An arginine on one of the target's helices, with a second arginine a turn further along, gave the binding site a distinctive patch of positive charge. The target was a DUF1440 domain-containing protein from Actinomycetes, and the binder was a 94-residue minibinder.

Target sequence: MHSITKGLLAGAAGTLALDLVSYGDMLLRGRAASTVPAQVADRLAGRAGVPLGQGEERENRSQAAGALMGYATGIGAGVAYGLLRPRRRPLPVLVAGPLLGAAVMAGANAPATALRLTDPGSWDLASWVSDIVPHLVYGLTTAAAYHAMR

Starting binder sequence: QKKKKKLKKKYKKEFKKFLDYLKKNYGISDEDYSNLDNVFDLHFKKPSSGKNTILLDNGGVLKIVRDPNTLTFTYYDKDGKPVATLTFDLSPAQ

In the starting model, these arginines, R43 and R47, faced acidic residues on the binder's second helix, while the binder's first strand ran beside the target loop carrying R116. All structures and binding outcomes were computational estimates, and none was measured. Each candidate was made from and compared with the best design so far, called the reference.

## Binder position 45

K45→M was predicted to leave binding about the same. The lysine, on the second helix, had only grazed target E59, N60 and Q63, and methionine grazed E59 alone. Such marginal contact suggested that the charge mattered little here. The starting design remained the reference.

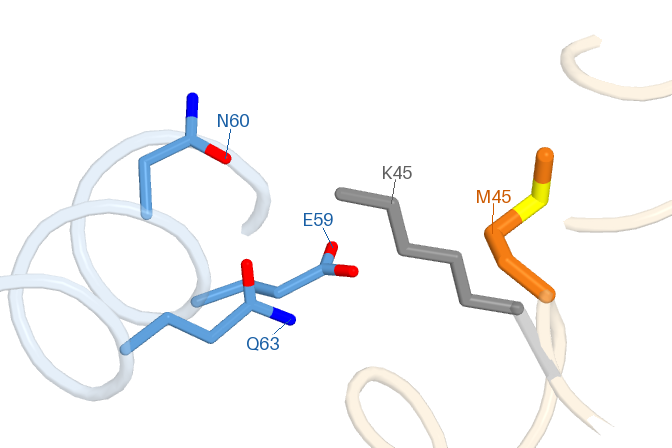
K45→M beside target E59, N60 and Q63, with the old side chain gray, the new one orange and target residues blue, as in every close-up. Each close-up shows one of several predicted models, with close polar atoms joined by dashes; the discussion ignores those that don't recur across predictions.

## Binder positions 42 and 47

Together, L42→N and P47→I were predicted to weaken binding greatly. The helical leucine had rested against target T35, A38 and Q63, whereas the loop proline hardly reached target A32. Losing nonpolar packing was a plausible cause, but the candidate could not be placed reliably and neither substitution was isolated. Both were discarded.

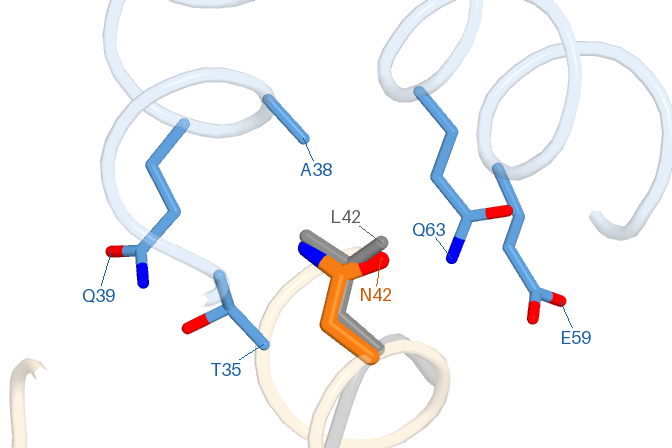
L42→N, overlaid on the earlier design's pose, with target T35, A38, Q39, E59 and Q63.

## Binder position 34

Weaker binding was predicted for S34→Q, which was not kept. This second-helix serine had hydrogen-bonded to target R58 through both backbone and side chain. Glutamine retained only the backbone bond, probably because its longer side chain put the polar group out of position.

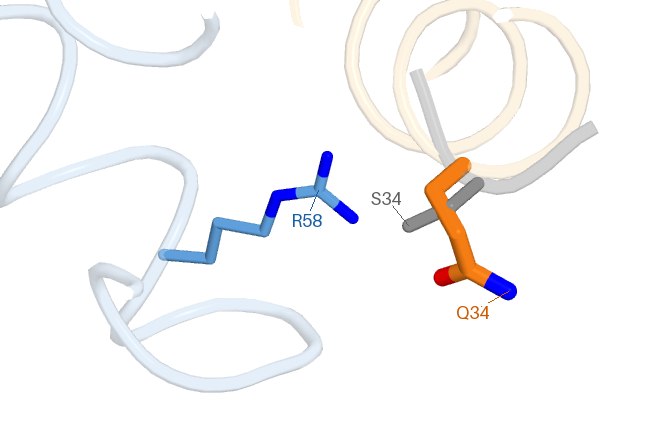
S34→Q beside target R58.

## Binder positions 42, 54 and 55

The combination of L42→A, I54→K and L55→V was predicted to weaken binding sharply and was dropped. Alanine removed most of the side chain that had met target T35, A38 and Q63. On the first strand, L55 had lain against target R116 and paired with its backbone, while I54 was peripheral. Lost packing may have contributed, but no dependable model of the complex emerged to apportion blame.

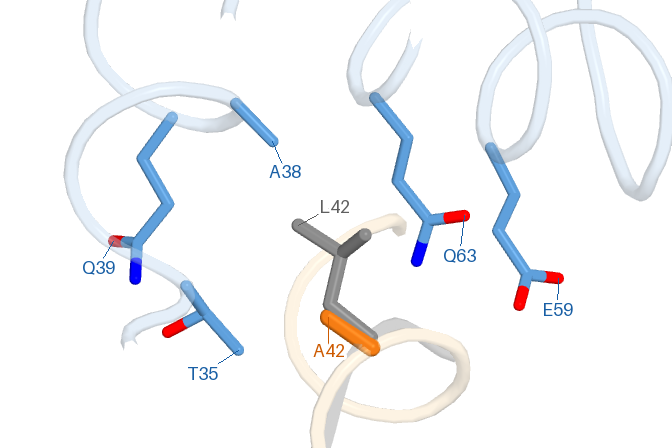
L42→A, overlaid on the earlier design's pose, with target T35, A38, Q39, E59 and Q63.

## Binder positions 22 and 52

L22→I with N52→Q was predicted to strengthen binding, and the pair entered the reference. Position 22, in the first helix, made no lasting target contact in either form. Neither had N52 on the first strand, but glutamine, one methylene longer, touched target V36 and hydrogen-bonded to target Q39 and the L117 backbone. Binder S49 also gained backbone pairing with target A32, while binder K51 left target W123 and S127. The extra reach at 52 was the likelier explanation, although it was not tested alone.

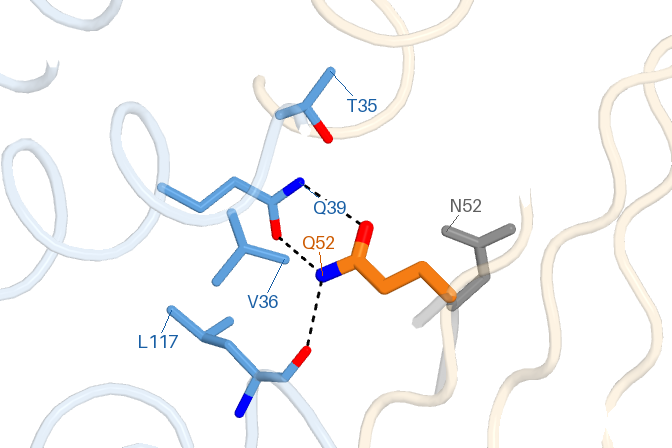
N52→Q among target T35, V36, Q39 and L117.

## Binder positions 31, 38 and 54

A large predicted weakening of binding followed E31→D, N38→P and I54→A, and none was retained. E31 had formed salt bridges with target R43 and R47, N38 had hydrogen-bonded to target D42 and S62, and I54 had contributed little contact. Aspartate shortened the acid's reach and proline could have disrupted the second helix, but without a trustworthy bound arrangement these remained conjectures.

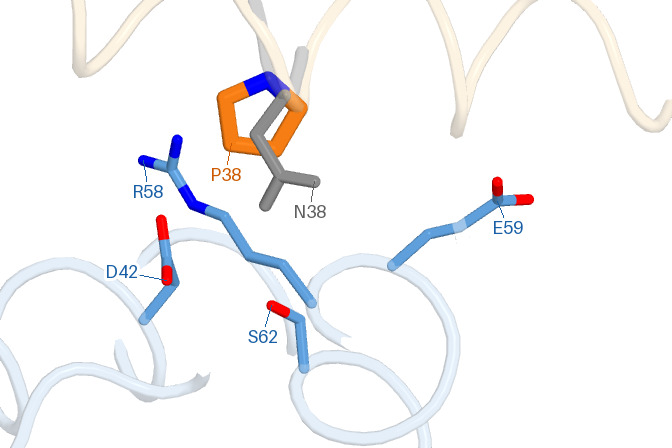
N38→P, overlaid on the earlier design's pose, with target D42, R58, E59 and S62.

## Binder position 31

On its own, E31→Q was predicted to weaken binding. The salt bridges to target R43 and R47 disappeared, and glutamine found no steady partner. Because the two side chains are nearly the same size, the result pointed to the negative charge as the useful property. Glutamate stayed.

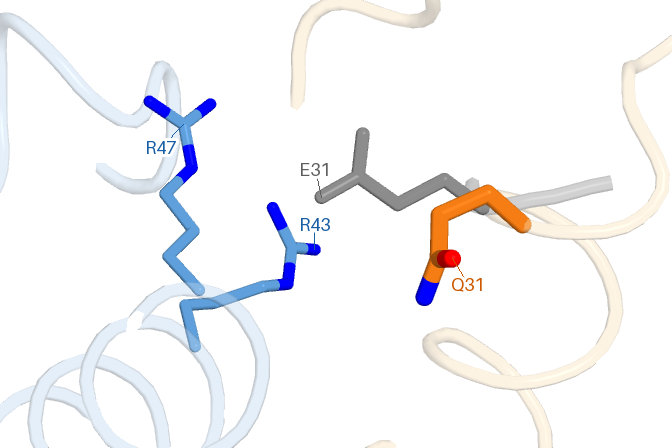
E31→Q facing target R43 and R47.

## Binder position 53

T53→S also weakened predicted binding and was set aside. The first-strand threonine had leaned on target D119, whereas serine only brushed target R116, L117 and T118. The missing methyl group may have supplied packing, and threonine's branching generally suits a strand.

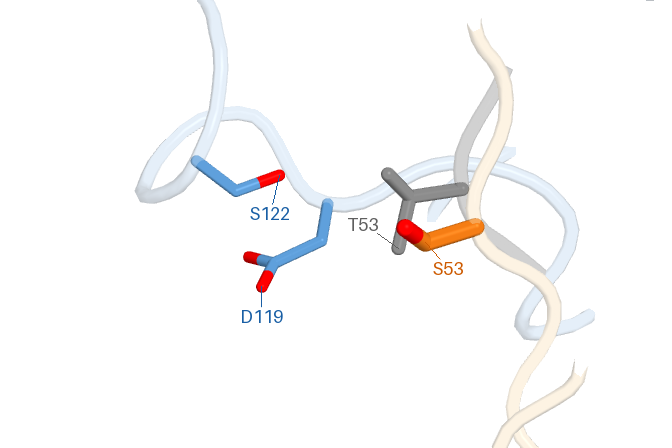
T53→S near target D119 and S122.

## Binder position 48

S48→G was predicted to strengthen binding greatly and gave a new reference. The loop serine had touched target A32 and hydrogen-bonded to its backbone, yet glycine merely skimmed target G30, R31 and A32. Binder H43 regained packing against target T35, but the contacts did not explain so large a gain. Glycine may have allowed a more favorable loop conformation.

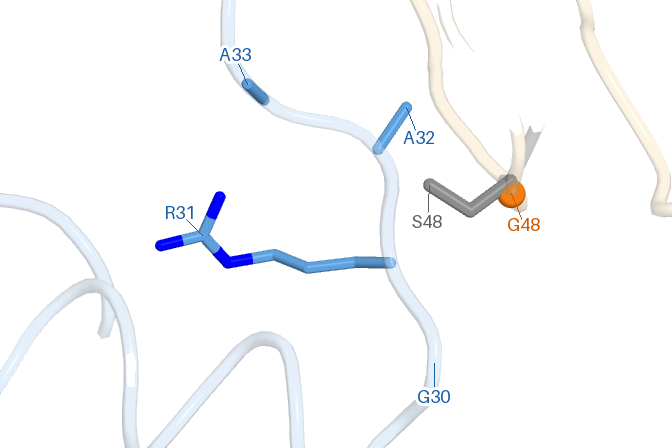
S48→G alongside target G30, R31, A32 and A33.

## Binder position 35

Binding was predicted to strengthen with N35→T, which was carried forward. Asparagine on the second helix had simply lain against target R43. Threonine preserved that contact and added a hydrogen bond, suggesting that its hydroxyl was better placed to accept one from the arginine. Binder T53 also gained a hydrogen bond to target S122.

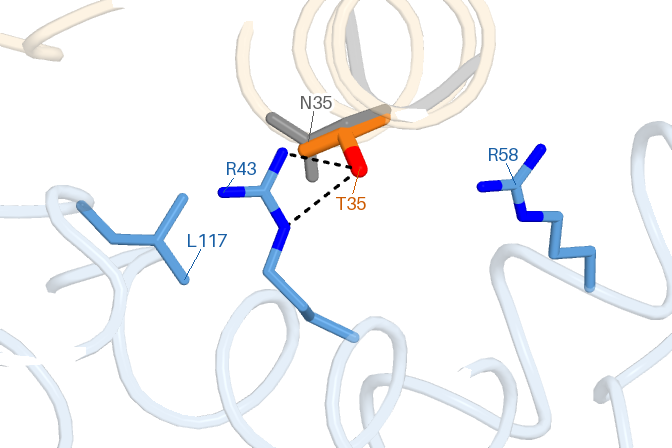
N35→T with target R43, R58 and L117.

## Binder positions 38, 39 and 49

N38→L, V39→T and S49→T were jointly predicted to strengthen binding, and all joined the reference. Leucine exchanged hydrogen bonds to target D42 and S62 for packing against target D42, R58 and E59, whose side chains offer nonpolar stems. Threonine at 39, similar in shape to valine, turned a packing contact with target Q39 into a hydrogen bond. Loop position 49 kept its backbone bonds to target G30 and A32. Elsewhere, binder D32 gained a salt bridge to target R116, while binder K45 lost one to target E59. No single substitution could be credited.

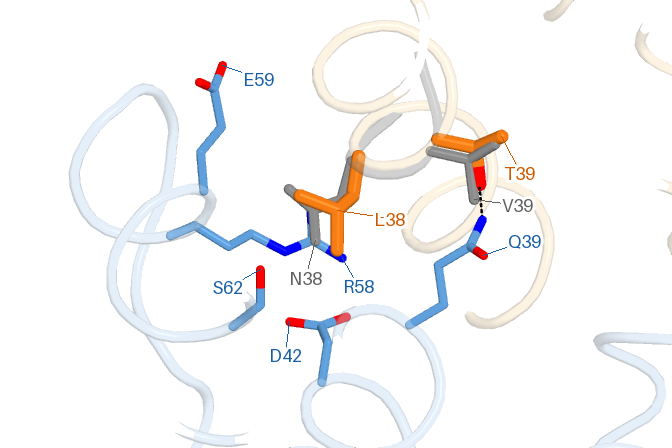
N38→L and V39→T with target Q39, D42, R58, E59 and S62.

## Binder positions 31, 37 and 38

With E31→N, D37→S and L38→F, binding was predicted to weaken greatly, so the reference stood. Asparagine lost the salt bridges to target R43 and R47, and serine gave up a faint contact with target R58. Phenylalanine kept leucine's partners and reached target S62, but binder L42 lost target A38 and Q63, and binder S34 lost its backbone bond to target R58. The ring may have crowded its neighbors, compounding the loss of charge.

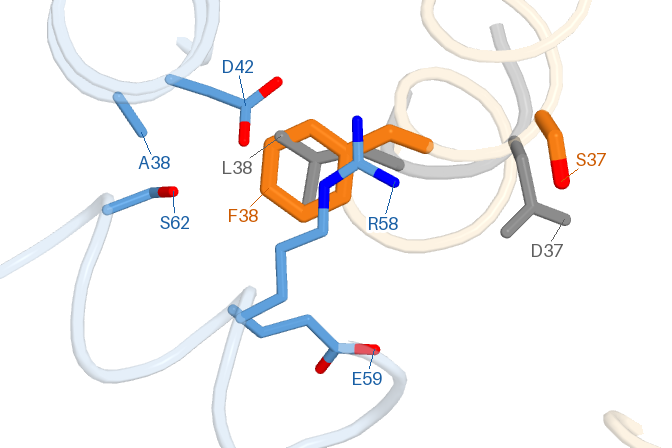
L38→F and D37→S with target A38, D42, R58, E59 and S62.

## Binder positions 48 and 52

The pairing of G48→M and Q52→N was predicted to weaken binding and was not adopted. Methionine made fuller contact with target G30, R31 and A32 than glycine had. Asparagine still hydrogen-bonded to target T35 and Q39 but no longer reached the L117 backbone. Either a less adaptable loop or the shorter amide could have been responsible.

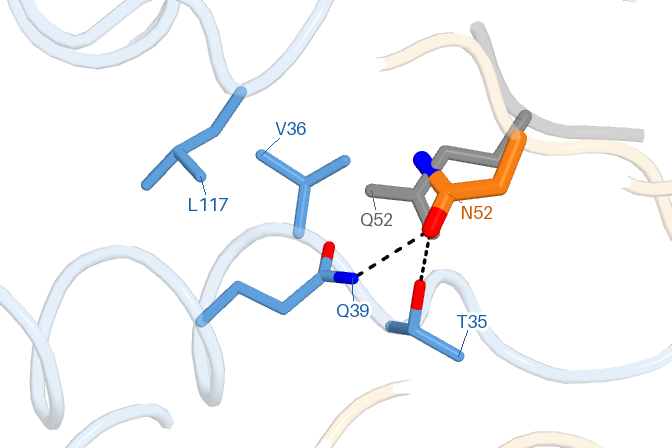
Q52→N among target T35, V36, Q39 and L117.

## Binder position 49

T49→D made no appreciable difference to predicted binding, and threonine was retained. Aspartate preserved the backbone bond to target A32, though not that to G30. This loop residue interacted through its main chain, which probably explained its tolerance of a different side chain.

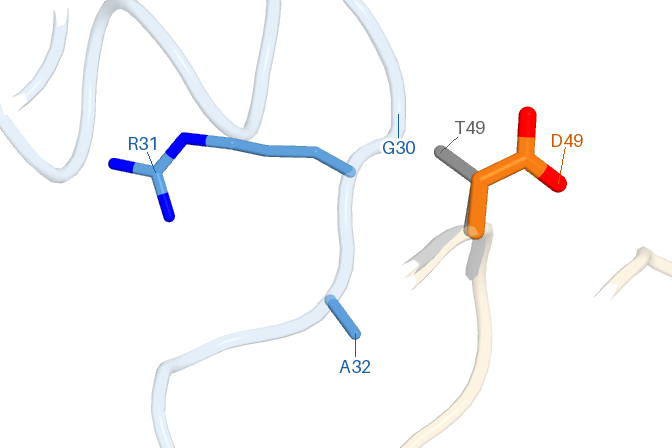
T49→D beside target G30, R31 and A32.

## Binder positions 48 and 53

Combining G48→S and T53→S was predicted to weaken binding, and both were rejected. S48 recovered its hydrogen bond to the target A32 backbone, but binder K46 lost target A33 and T35, and binder T49 lost its bond to target G30. S53 only skirted the target loop around D119. The result agreed with the earlier single substitutions, which had disfavored serine at each position.

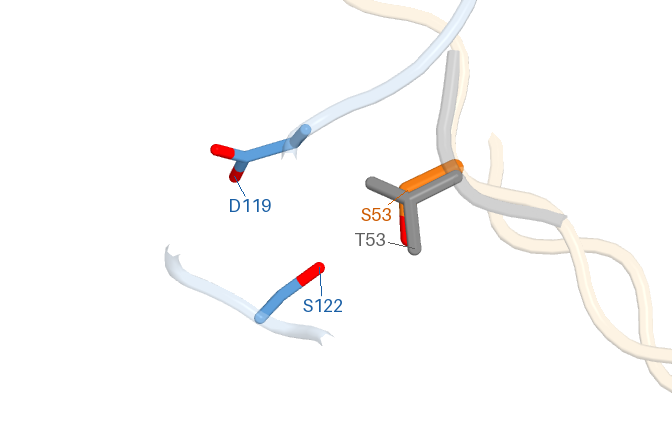
T53→S near target D119 and S122.

## Binder positions 31, 32 and 52

E31→F, D32→E and Q52→F together were predicted to weaken binding severely and were not kept. F31 lay against target R43 and G46 but could form no salt bridges. E32 held target R43 and lost R116, while F52 gave up the hydrogen bonds to target T35, Q39 and L117. Aromatic bulk appeared a poor replacement for these polar links, although the individual effects were unresolved.

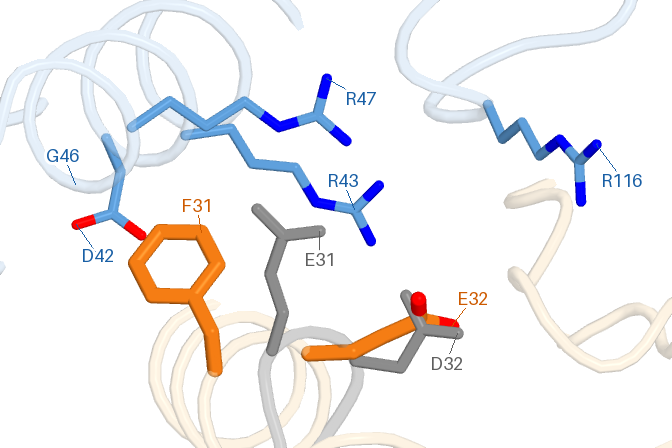
E31→F and D32→E with target D42, R43, G46, R47 and R116.

## The resulting design

The best design carried L22→I, N35→T, N38→L, V39→T, S48→G, S49→T and N52→Q. Its interface was modelled with confidence, and it was predicted to bind far more strongly than the starting design.

Final binder sequence: QKKKKKLKKKYKKEFKKFLDYIKKNYGISDEDYSTLDLTFDLHFKKPGTGKQTILLDNGGVLKIVRDPNTLTFTYYDKDGKPVATLTFDLSPAQ

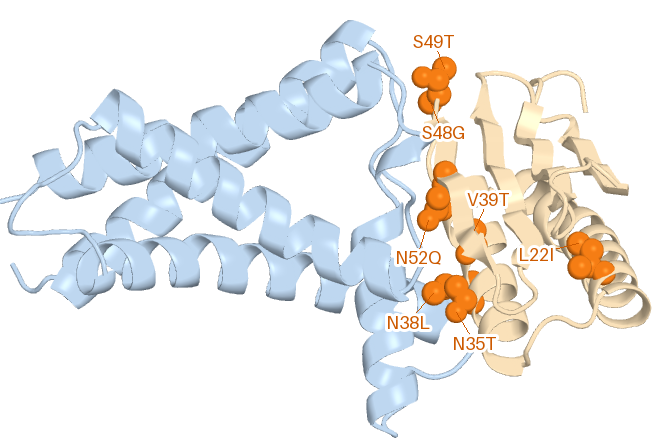
The final complex, with the target pale blue, the binder pale orange and side chains that differ from the start as orange spheres.

## What the predictions favored

Single substitutions gave the clearest guidance. The predictions favored glutamate at binder position 31 opposite target R43 and R47, serine at 34 for target R58, threonine at 35 for target R43, glycine in the loop at 48, and threonine at 53 against target D119. Positions 45 and 49 tolerated the changes tried.

Combined substitutions suggested, less firmly, leucine at binder positions 38 and 42 for packing, threonine at 39 to bond with target Q39, and glutamine at 52 to span target T35, Q39 and L117. Binder D32 and D57 supplied further acids for the target's arginines, and binder L55 paired with the R116 backbone.

The predictions disfavored neutralizing position 31, lengthening 34, and placing serine at 48 or 53. They also cautioned, on combined evidence only, against smaller or polar residues at 42, proline or phenylalanine at 38, and replacing the glutamine at 52.